Client: The target is the tRNA lysidine(34) synthetase TilS from the Terrabacteria group, possibly a single domain of it. The binder is an antibody Fv.
Target sequence: MENNNNVCRLLRNDYIEPLYIRTRKHGDKICSKGMTGHQKVKDIFIDKKIPMKDRDLWPIVVDATDTIIWIPGIKKSKIDKSNKEKYDIILKYY
Starting design, heavy and light chains: VH: EVQLVESGGGLVQPGGSLRLSCAASEITSDRYVDRWVRQAPGKGLEWVSDITTYGTTHYADSVKGRFSISRDNSKNTMYLQMSDLRAEDTAVYYCARIEKESGEIKKVWGQGTTVTVSS VL: DIQMTQSPASLSASVGDRVTISCQASQDIGDYLNWYQHKPGRAPKLLIFDATKLDTGVPSRFSGSGSGTHFTLTISSLQPEDIATYYCLQTFTFPLTFGGGTKVEIK

A model of the two together, with the target as the first chain:
Amino acid sequence: MENNNNVCRLLRNDYIEPLYIRTRKHGDKICSKGMTGHQKVKDIFIDKKIPMKDRDLWPIVVDATDTIIWIPGIKKSKIDKSNKEKYDIILKYY
Amino acid sequence: EVQLVESGGGLVQPGGSLRLSCAASEITSDRYVDRWVRQAPGKGLEWVSDITTYGTTHYADSVKGRFSISRDNSKNTMYLQMSDLRAEDTAVYYCARIEKESGEIKKVWGQGTTVTVSS
Amino acid sequence: DIQMTQSPASLSASVGDRVTISCQASQDIGDYLNWYQHKPGRAPKLLIFDATKLDTGVPSRFSGSGSGTHFTLTISSLQPEDIATYYCLQTFTFPLTFGGGTKVEIK
């Protein structure tokens, strides 16, 4: 995809390490890139028409505080950097 | 400025239980992780457990099923409930808070509390 | 789990000496490595984060280098207050793991 939700670029000061992958849990929300508020992961999955069987298996990337950084293929958080900005690490979803 | 104070250490028999507390002097952020790290006599540092503001927990393999980390947000205090204690759990236990504030990451440590598991 | 191997386990050096401590990870951890100084009776103190970055207030005689699997902490001119045990910590993934430590003493 050209919007490239399969790639997430981060500055280390914008998250608390380690990053880890989990599945969704009740009340999950993400501060989406370009927004000032939070979106519920439930609503994002509905809006993206993710099949119900896939929602509980979908990877969610979080930092050590359990803050959602990236929902691979679907949504990036406000801390995602463009390829024109400085970043320390790049994460890719295949 | 956040300060952390551990308490609850002491002498306990093998198989016993003990609860450690880590009281924070103030709340400065809603995005942080609280951490326990221990050092057994003559040994190196060992990470024990993390808990987030949101209640997500992580444990070292050495303590899974025996230790339980929790938080009382009304008291700004985290707890480490230790059960089925063993001689190898004898250590100084340090609490720490890692938080993000205004784009900075801050790490604060307590002074430690001693747990001795001995018959 | 990622194992962190430090060497040497201990060393003794004179004031003013250059001291080098190494740390090796059992897998590639990128730059996700911190160095801590620990003195008896005190909390651990962060010296270096992200393998090479000096924490605020840490003397410039401390430096870190390395990436991937091999990392080094260097004290360019050892001072009496540097007597401590030094630990590396990987922060790439849970569970977090420390190296075994390097005890530094003055001759």
How does this design sit on the target?

Consultant: Structures and outcomes here are all computed; nothing is measured. Residues are numbered sequentially along each chain.

The heavy chain covers the target's 64–67 loop and reaches toward Asn13–Ile16. In CDR-H1, heavy-chain Arg31 forms a salt bridge with the target's Asp63 and hydrogen bonds to Thr67 and the backbone of Asp14. In CDR-H2, Thr52 and Thr56 meet Asp66. In CDR-H3, Lys100 pairs with Asp14, while Ile98 and Ile105 cover Ile16.

The light chain takes the neighboring surface. Light-chain Asp50, in CDR-L2, forms a salt bridge with the target's Arg12 but also sits near Glu17, which shares its negative charge. In CDR-L3, Phe94 and Leu96 rest on Pro18. This design is the current lead.

Client: Trial 1 combines heavy-chain Tyr32→His, Thr52→Lys and Ile105→Val. What is the outcome?

Consultant: The trio is computed to be unfavorable, so the current lead stays. Before the change, Tyr32 in CDR-H1 only grazes the target's Thr65, Thr52 lies against Thr65 and Asp66, and Ile105 covers Asn13 and Ile16. The mutant complex has no reliable predicted placement, so its contacts can't be read and no single mutation can be blamed. Lysine's positive charge might be expected to suit Asp66, so charge alone doesn't explain the result.

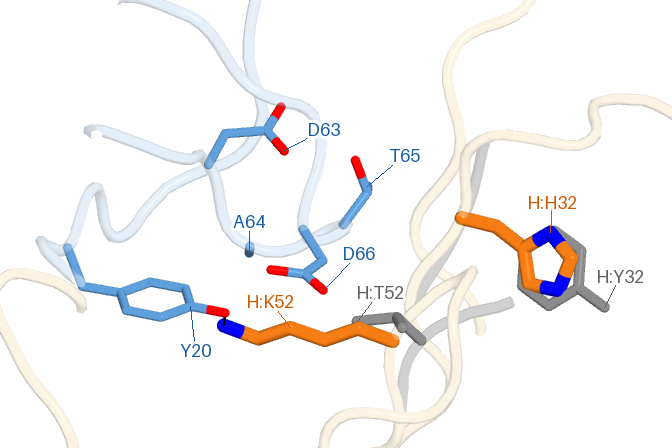
Heavy-chain Thr52→Lys and Tyr32→His near the target's Tyr20, Asp63, Ala64, Thr65 and Asp66, with old side chains gray, new ones orange and target residues blue. These views use one predicted model apiece and draw its polar contacts as dashes; the text counts only contacts that most of the models share.

Client: Trial 2 changes the light chain: Asp31→Glu, Lys53→Asp and Phe92→Pro. How does it fare?

Consultant: This set is also computed to be unfavorable, and the current lead is unchanged. All three residues sit at the edge of the contact: Asp31 by the target's Arg12, Lys53 by Asp88, and Phe92 by Pro18 and Leu19. Again the mutant isn't placed dependably. One plausible factor is Lys53→Asp, which puts a negative charge near negative Asp88, but the trial doesn't isolate it.

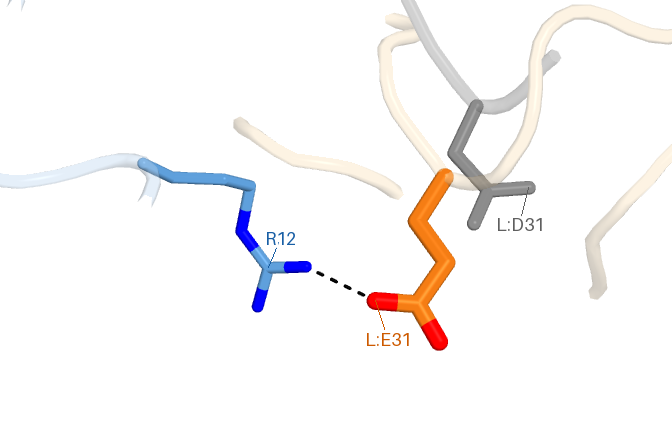
Light-chain Asp31→Glu beside the target's Arg12.

Client: Trial 3 pairs heavy-chain Tyr32→His with light-chain Asp31→Tyr and Phe94→Met. What happens?

Consultant: The combination is computed to be unfavorable; the starting design remains the current lead. Phe94 has the most to lose, since its ring rests on the target's Pro18 and Tyr20, whereas Tyr32 and Asp31 make only marginal contact. Methionine is greasy but not aromatic, which may suit this patch less well. Without a trustworthy mutant structure, that stays a guess.

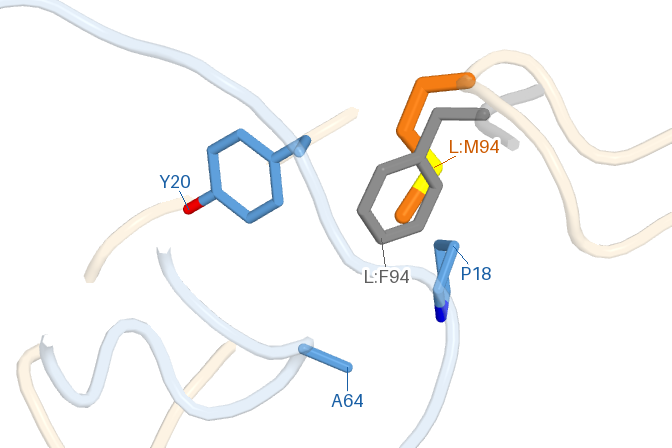
Light-chain Phe94→Met near the target's Pro18, Tyr20 and Ala64.

Client: Trial 4 joins heavy-chain Arg31→Asn to light-chain Asp50→Tyr. What do the predictions say?

Consultant: The pair is computed to be strongly favorable and becomes the current lead. Asn31 gives up arginine's salt bridge and hydrogen bonds, keeping only light contact with the target's Ile16, Thr65 and Thr67. Heavy-chain Lys100 now pairs with Asp63 instead of Asp14 and also rests on Tyr15 and Ile16. Tyr50 loses the salt bridge to Arg12 but lies across Arg12 and Glu17 and hydrogen-bonds to Glu17. Removing the negative charge beside Glu17 may help, though the two mutations can't be separated.

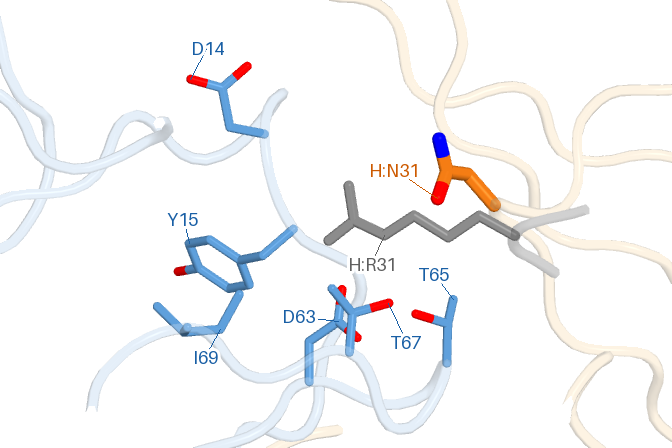
Heavy-chain Arg31→Asn near the target's Asp14, Tyr15, Asp63, Thr65, Thr67 and Ile69.

Client: Trial 5 tests heavy-chain Gly103→Thr with light-chain Asp31→Tyr. Does the current lead change?

Consultant: No; together they are computed to be strongly unfavorable. In the current lead, the backbone of Gly103, in CDR-H3, hydrogen-bonds to the target's Asn13, and Asp31 now forms a salt bridge with Arg12. Thr103 only brushes Asn13, and Tyr31 has no lasting contact. Light-chain Tyr50 also leaves Glu17 for Ile89. Glycine has no side chain, so adding one may disturb a close approach, but the loss at Asp31 is an equally open explanation.

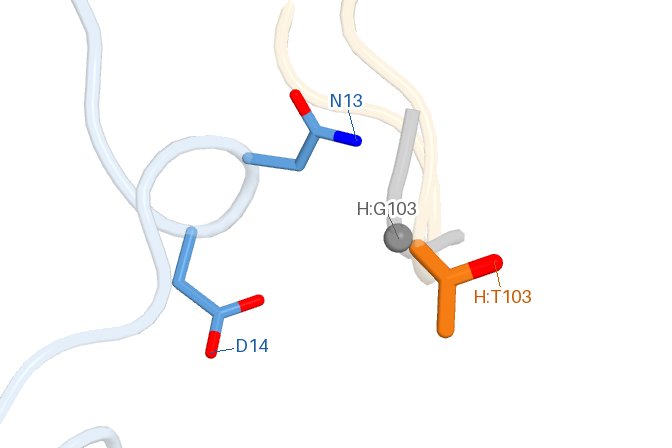
Heavy-chain Gly103→Thr near the target's Asn13 and Asp14.

Client: Trial 6 brings together heavy-chain Tyr32→Gly and light-chain Thr91→Ser and Phe94→Tyr. What is the result?

Consultant: A strongly unfavorable effect is computed, and the current lead holds. Tyr32 touches the target's Ile16 and Thr65 lightly, Thr91 in CDR-L3 leans on Glu17, and Phe94 covers Pro18 and Tyr20. The mutant has no dependable placement, so the cause is unresolved. Tyrosine keeps the ring at 94 but adds a polar hydroxyl, which may fit less well there.

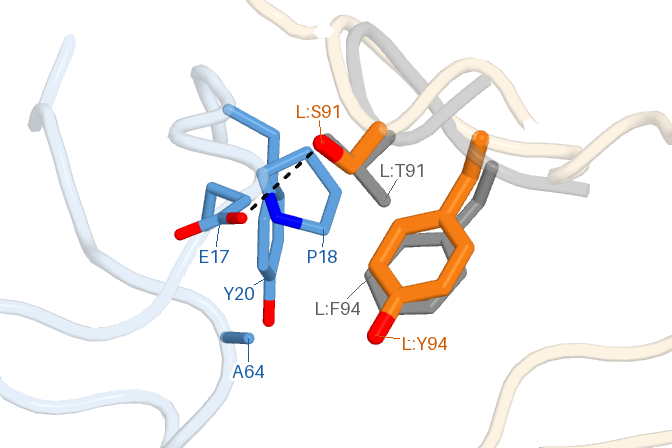
Light-chain Phe94→Tyr and Thr91→Ser near the target's Glu17, Pro18, Tyr20 and Ala64.

Client: Trial 7 puts heavy-chain Val33→Thr alongside Gly103→Asn. How does that compare?

Consultant: It is computed to be strongly unfavorable against the current lead, which stays. Val33, in CDR-H1, lightly touches the target's Ile16, Ala64 and Thr65; Thr33 no longer meets Ile16. Asn103 loses the backbone hydrogen bond to Asn13, as Thr103 does. Asn31 gains a bond to Thr67 and Ile105 returns to Ile16, yet neither offsets the loss. A more polar residue at 33 may suit its greasy neighbors poorly.

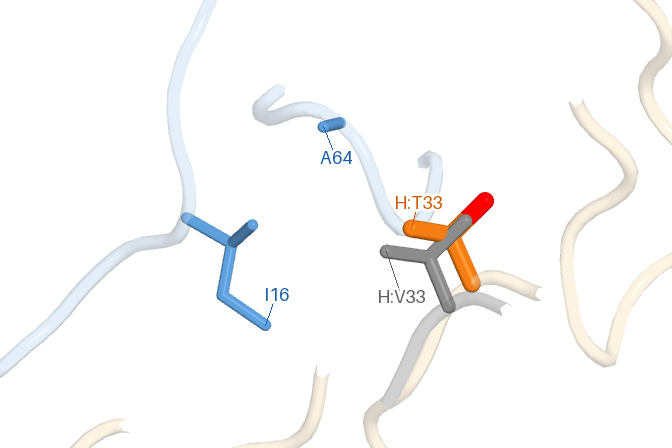
Heavy-chain Val33→Thr near the target's Ile16 and Ala64.

Client: Trial 8 combines heavy-chain Val33→Leu and Thr52→Asn with light-chain Phe94→Trp. What is computed?

Consultant: The trio is computed to be favorable and becomes the current lead. Leu33 sits firmly on the target's Ile16 and Ala64. Asn52 stays against Thr65 and adds hydrogen bonds to Asp66 and the backbone of Ala64. Trp94 keeps Pro18 and Tyr20 and extends to Ala64. Asn31 now hydrogen-bonds to Thr65 and Thr67, while heavy-chain His58 leaves Tyr20. The larger greasy surfaces at 33 and 94 probably contribute, but credit is shared.

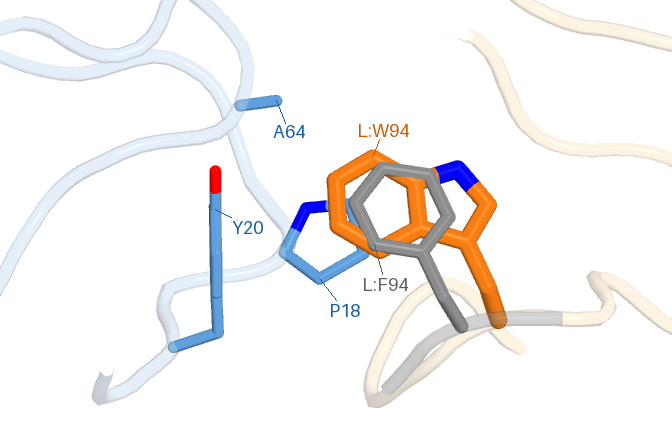
Light-chain Phe94→Trp near the target's Pro18, Tyr20 and Ala64.

Client: Trial 9 applies heavy-chain Leu33→Asn and Tyr54→Phe. What follows?

Consultant: The pair is computed to be strongly unfavorable, leaving the current lead in place. Asn33 only skims the target's Ile16 and Ala64, where Leu33 sits firmly. Phe54, in CDR-H2, still rests on Asp66 and adds Thr65, so its contacts show no obvious harm. Polar asparagine beside Ile16 and Ala64 is the likelier problem, by inference.

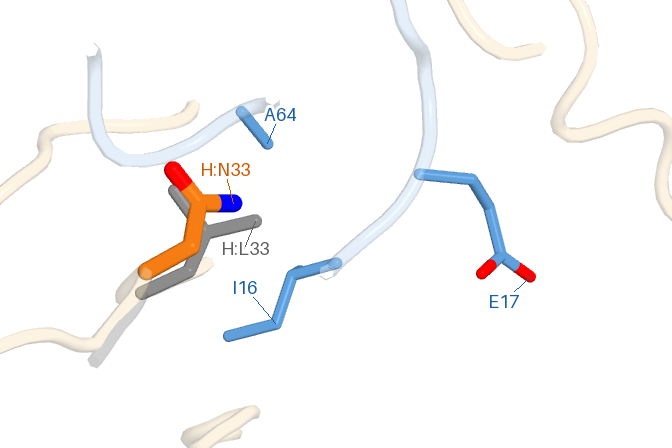
Heavy-chain Leu33→Asn near the target's Ile16, Glu17 and Ala64.

Client: Trial 10 tests heavy-chain Asn52→His and Ile98→Leu with light-chain Tyr50→Asp. What is the effect?

Consultant: Strongly unfavorable, as computed; the current lead survives. His52 still touches the target's Ala64, Thr65 and Asp66 but loses both of asparagine's hydrogen bonds. Leu98 stays on Ile16, much as Ile98 does. Asp50 regains a salt bridge with Arg12, but close to negative Glu17 and Asp88. Lost hydrogen bonding at 52 may matter, though three mutations share the result.

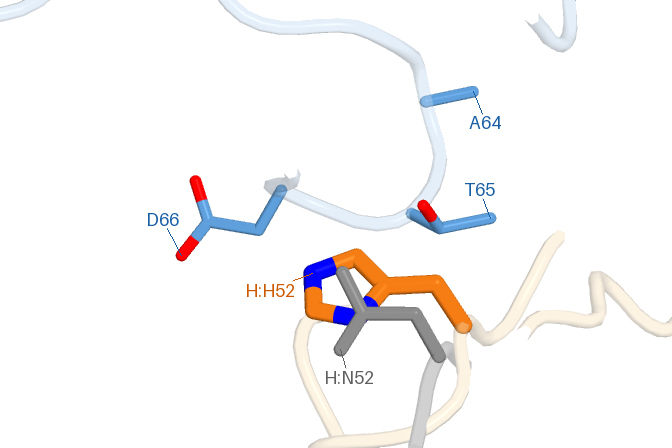
Heavy-chain Asn52→His near the target's Ala64, Thr65 and Asp66.

Client: Trial 11 couples heavy-chain Asn52→Ser with light-chain Trp94→Tyr. Where does it land?

Consultant: It is computed to be unfavorable, so the current lead is kept. Ser52 stays on the target's Thr65 but drops the hydrogen bonds to Ala64 and Asp66. Tyr94 holds Pro18 and Ala64 but loses Tyr20. Heavy-chain Thr56 and His58 recover contacts with Asp66 and Tyr20, without making up the difference. Both new side chains are smaller, which may explain their shorter reach.

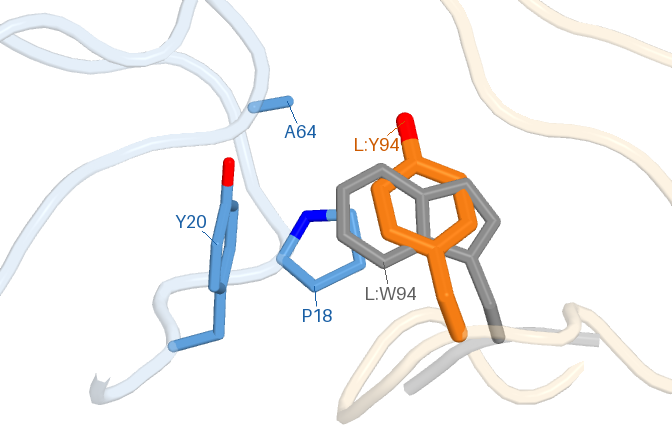
Light-chain Trp94→Tyr near the target's Pro18, Tyr20 and Ala64.

Client: Trial 12 alters the light chain with Asp31→Tyr and Trp94→Val. Is the current lead displaced?

Consultant: It isn't; this pair is computed to be unfavorable. Tyr31 loses the salt bridge to the target's Arg12 and finds no stable partner. Val94 touches only Tyr20, giving up Pro18 and Ala64. Valine is much smaller than tryptophan and has no ring, so it probably covers less of this patch, but the change at 31 may share the blame.

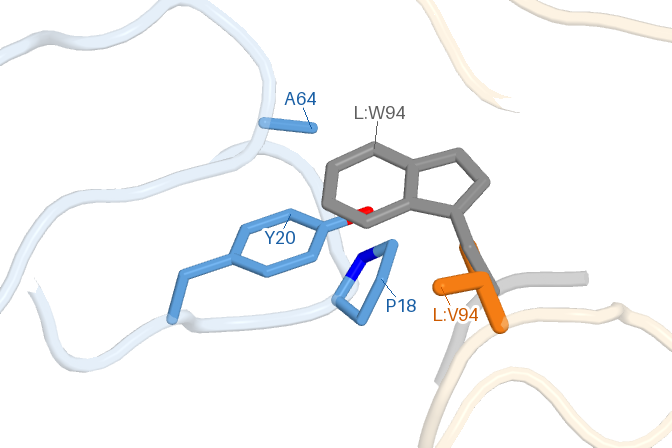
Light-chain Trp94→Val near the target's Pro18, Tyr20 and Ala64.

Client: Trial 13 merges heavy-chain Tyr54→Phe with light-chain Tyr32→Phe and Leu96→Asp. What is the outcome?

Consultant: The set is computed to be strongly unfavorable, and the current lead stays. Light-chain Tyr32, in CDR-L1, hydrogen-bonds to the target's Tyr15 and lies against Tyr15 and Glu17; Leu96 rests on Pro18. The mutant can't be placed with confidence. Swapping greasy Leu96 for charged aspartate is a plausible cause, but loss of the Tyr32 hydroxyl can't be excluded.

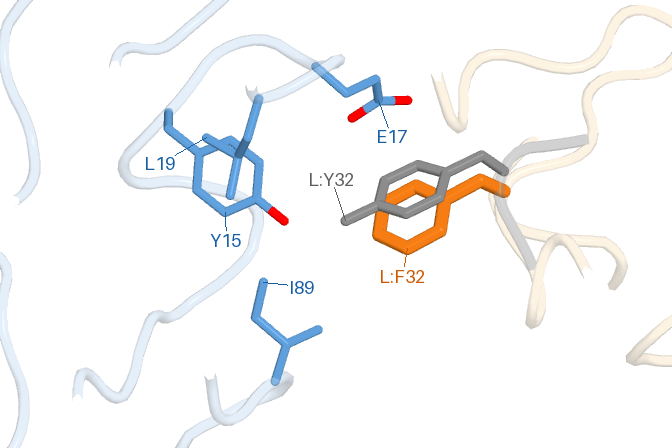
Light-chain Tyr32→Phe near the target's Tyr15, Glu17, Leu19 and Ile89.

Client: Trial 14 links heavy-chain Glu104→Val to light-chain Thr91→Arg. How is it judged?

Consultant: Strongly unfavorable, by computation, with no change of lead. Position 104 grazes the target's Asn13 either way. Arg91 gains a salt bridge with Glu17 in place of threonine's hydrogen bond and close contact. Meanwhile Asn31 loses its hydrogen bonds to Thr65 and Thr67, and light-chain Tyr32 loses its bond to Tyr15. Arginine's bulk may disturb the surroundings; an opposite charge is evidently not enough here.

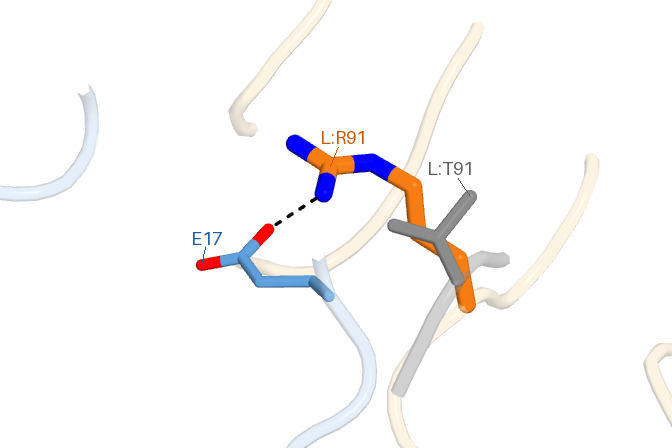
Light-chain Thr91→Arg beside the target's Glu17.

Client: Trial 15 places heavy-chain Asn31→Val with Tyr54→Glu. What changes?

Consultant: Very little: the pair is computed to be neutral, and the current lead is retained. Val31 still rests on the target's Thr65 but loses the hydrogen bonds to Thr65 and Thr67. Glu54 stays against Asp66 despite their shared negative charge. Light-chain Tyr50 gains a hydrogen bond to the backbone of Arg12, which may offset some loss.

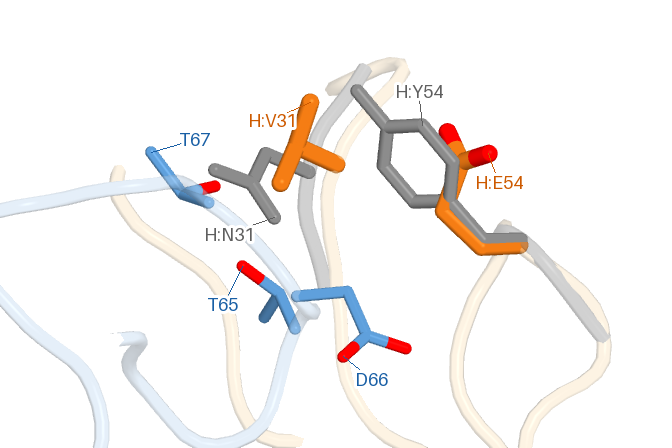
Heavy-chain Asn31→Val and Tyr54→Glu near the target's Thr65, Asp66 and Thr67.

Client: Trial 16 matches heavy-chain Thr56→His with light-chain Thr91→Tyr. What do the predictions give?

Consultant: They are computed to be strongly unfavorable together, and the current lead remains. His56 keeps its hydrogen bond to the target's Asp66 and leans on it too. Tyr91 still touches Glu17 but loses the hydrogen bond. Nearby, Asn52 and Tyr54 both lose contacts with Asp66. Tyrosine's size may be awkward at 91, yet these contacts don't fully explain so large a drop.

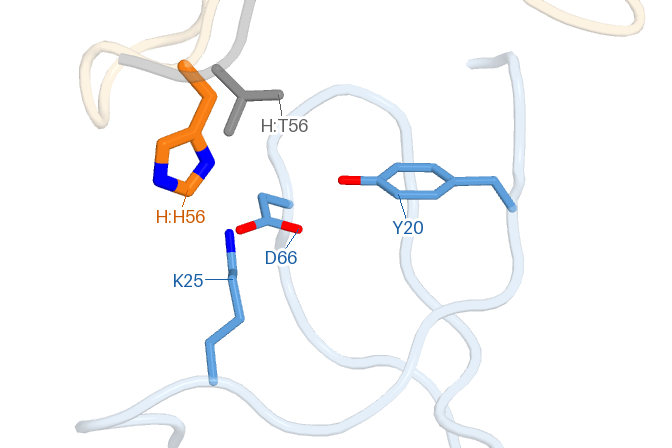
Heavy-chain Thr56→His near the target's Tyr20, Lys25 and Asp66.

Client: Trial 17 unites heavy-chain Asn31→Lys and light-chain Tyr50→Asp. Does it move the prediction?

Consultant: Hardly; it is computed to be neutral, so the current lead stands. Lys31 keeps only the hydrogen bond to the target's Thr67. Asp50 forms a salt bridge with Arg12 but sits near like-charged Asp88. Light-chain Lys53 gains a salt bridge with Asp88, while Asp31 loses the one with Arg12. Gains and losses of charge pairing may roughly cancel.

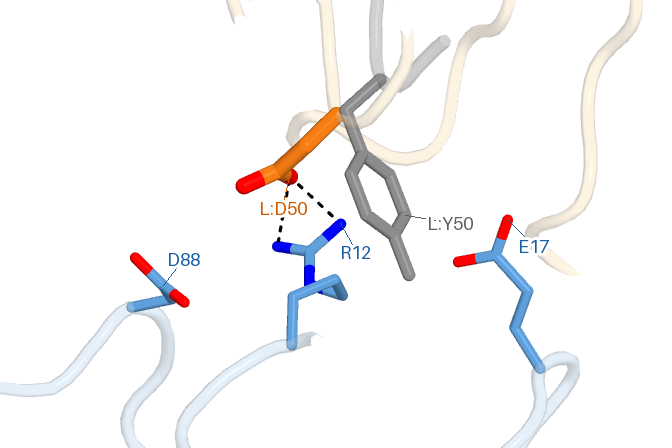
Light-chain Tyr50→Asp near the target's Arg12, Glu17 and Asp88.

Client: Trial 18 teams heavy-chain Ser29→Phe with light-chain Tyr50→Phe. What is the verdict?

Consultant: The pair is computed to be favorable and becomes the current lead. Position 29, in CDR-H1, has no lasting target contact before or after. Phe50 spreads from the target's Arg12 onto Asp88 and Ile89, and light-chain Asn34 gains a hydrogen bond to Glu17. Against that, Asn31 loses its bond to Thr65 and Asp31 its salt bridge to Arg12. Phe50's greasy ring probably suits Ile89, though Phe29 may contribute indirectly.

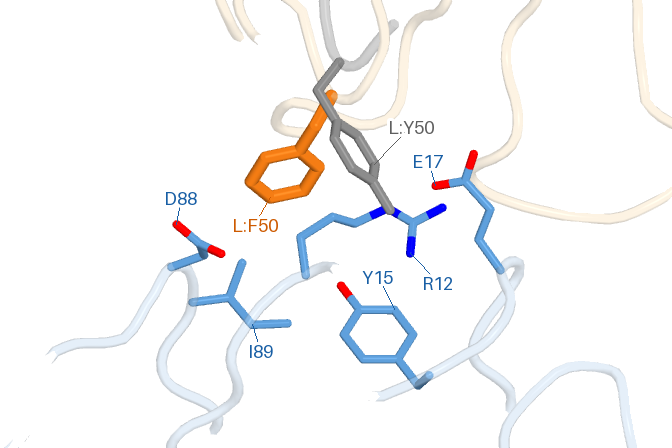
Light-chain Tyr50→Phe near the target's Arg12, Tyr15, Glu17, Asp88 and Ile89.

Client: Which design ends as the overall best?

Consultant: The trial 18 design, computed to be far more favorable than the start. It carries heavy-chain Ser29→Phe, Arg31→Asn, Val33→Leu and Thr52→Asn, plus light-chain Asp50→Phe and Phe94→Trp.
Final design, heavy and light chains: VH: EVQLVESGGGLVQPGGSLRLSCAASEITFDNYLDRWVRQAPGKGLEWVSDINTYGTTHYADSVKGRFSISRDNSKNTMYLQMSDLRAEDTAVYYCARIEKESGEIKKVWGQGTTVTVSS VL: DIQMTQSPASLSASVGDRVTISCQASQDIGDYLNWYQHKPGRAPKLLIFFATKLDTGVPSRFSGSGSGTHFTLTISSLQPEDIATYYCLQTFTWPLTFGGGTKVEIK

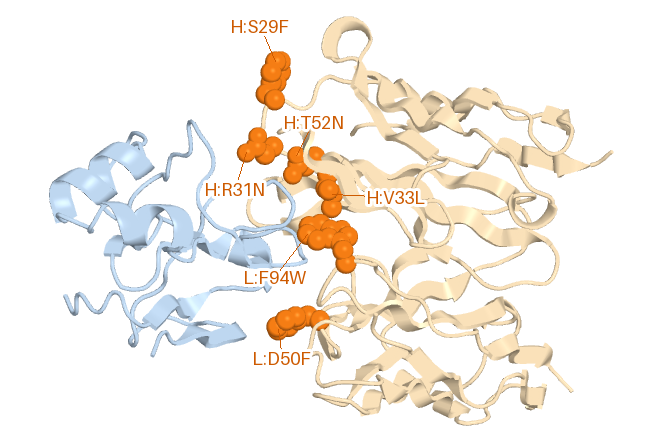
The whole final complex, with the target pale blue, the binder pale orange and side chains that differ from the start as orange spheres.

Client: What does this target want from a binder?

Consultant: The predictions favor a greasy heavy-chain residue at 33, against the target's Ile16 and Ala64: leucine appears in a favorable trial, threonine and asparagine in strongly unfavorable ones. At heavy-chain 52 they favor asparagine, which bonds to Asp66 and the backbone of Ala64; lysine, histidine and serine all appear in losing sets. Heavy-chain Gly103 is best kept, since both replacements lose its bond to Asn13.

On the light chain, 94 favors a broad aromatic, tryptophan above all, over Pro18, Tyr20 and Ala64. Position 50 leans toward an aromatic, though aspartate is neutral in one pairing. Thr91 is best left alone beside Glu17, where serine, arginine and tyrosine all coincide with large losses. Heavy-chain 31 is tolerant: asparagine, valine and lysine come out alike in their pairings.

What to avoid is polarity at heavy-chain 33, small side chains at light-chain 94, and trust in a new salt bridge by itself. Every trial mixes mutations, so these remain predicted tendencies, best tested one mutation at a time.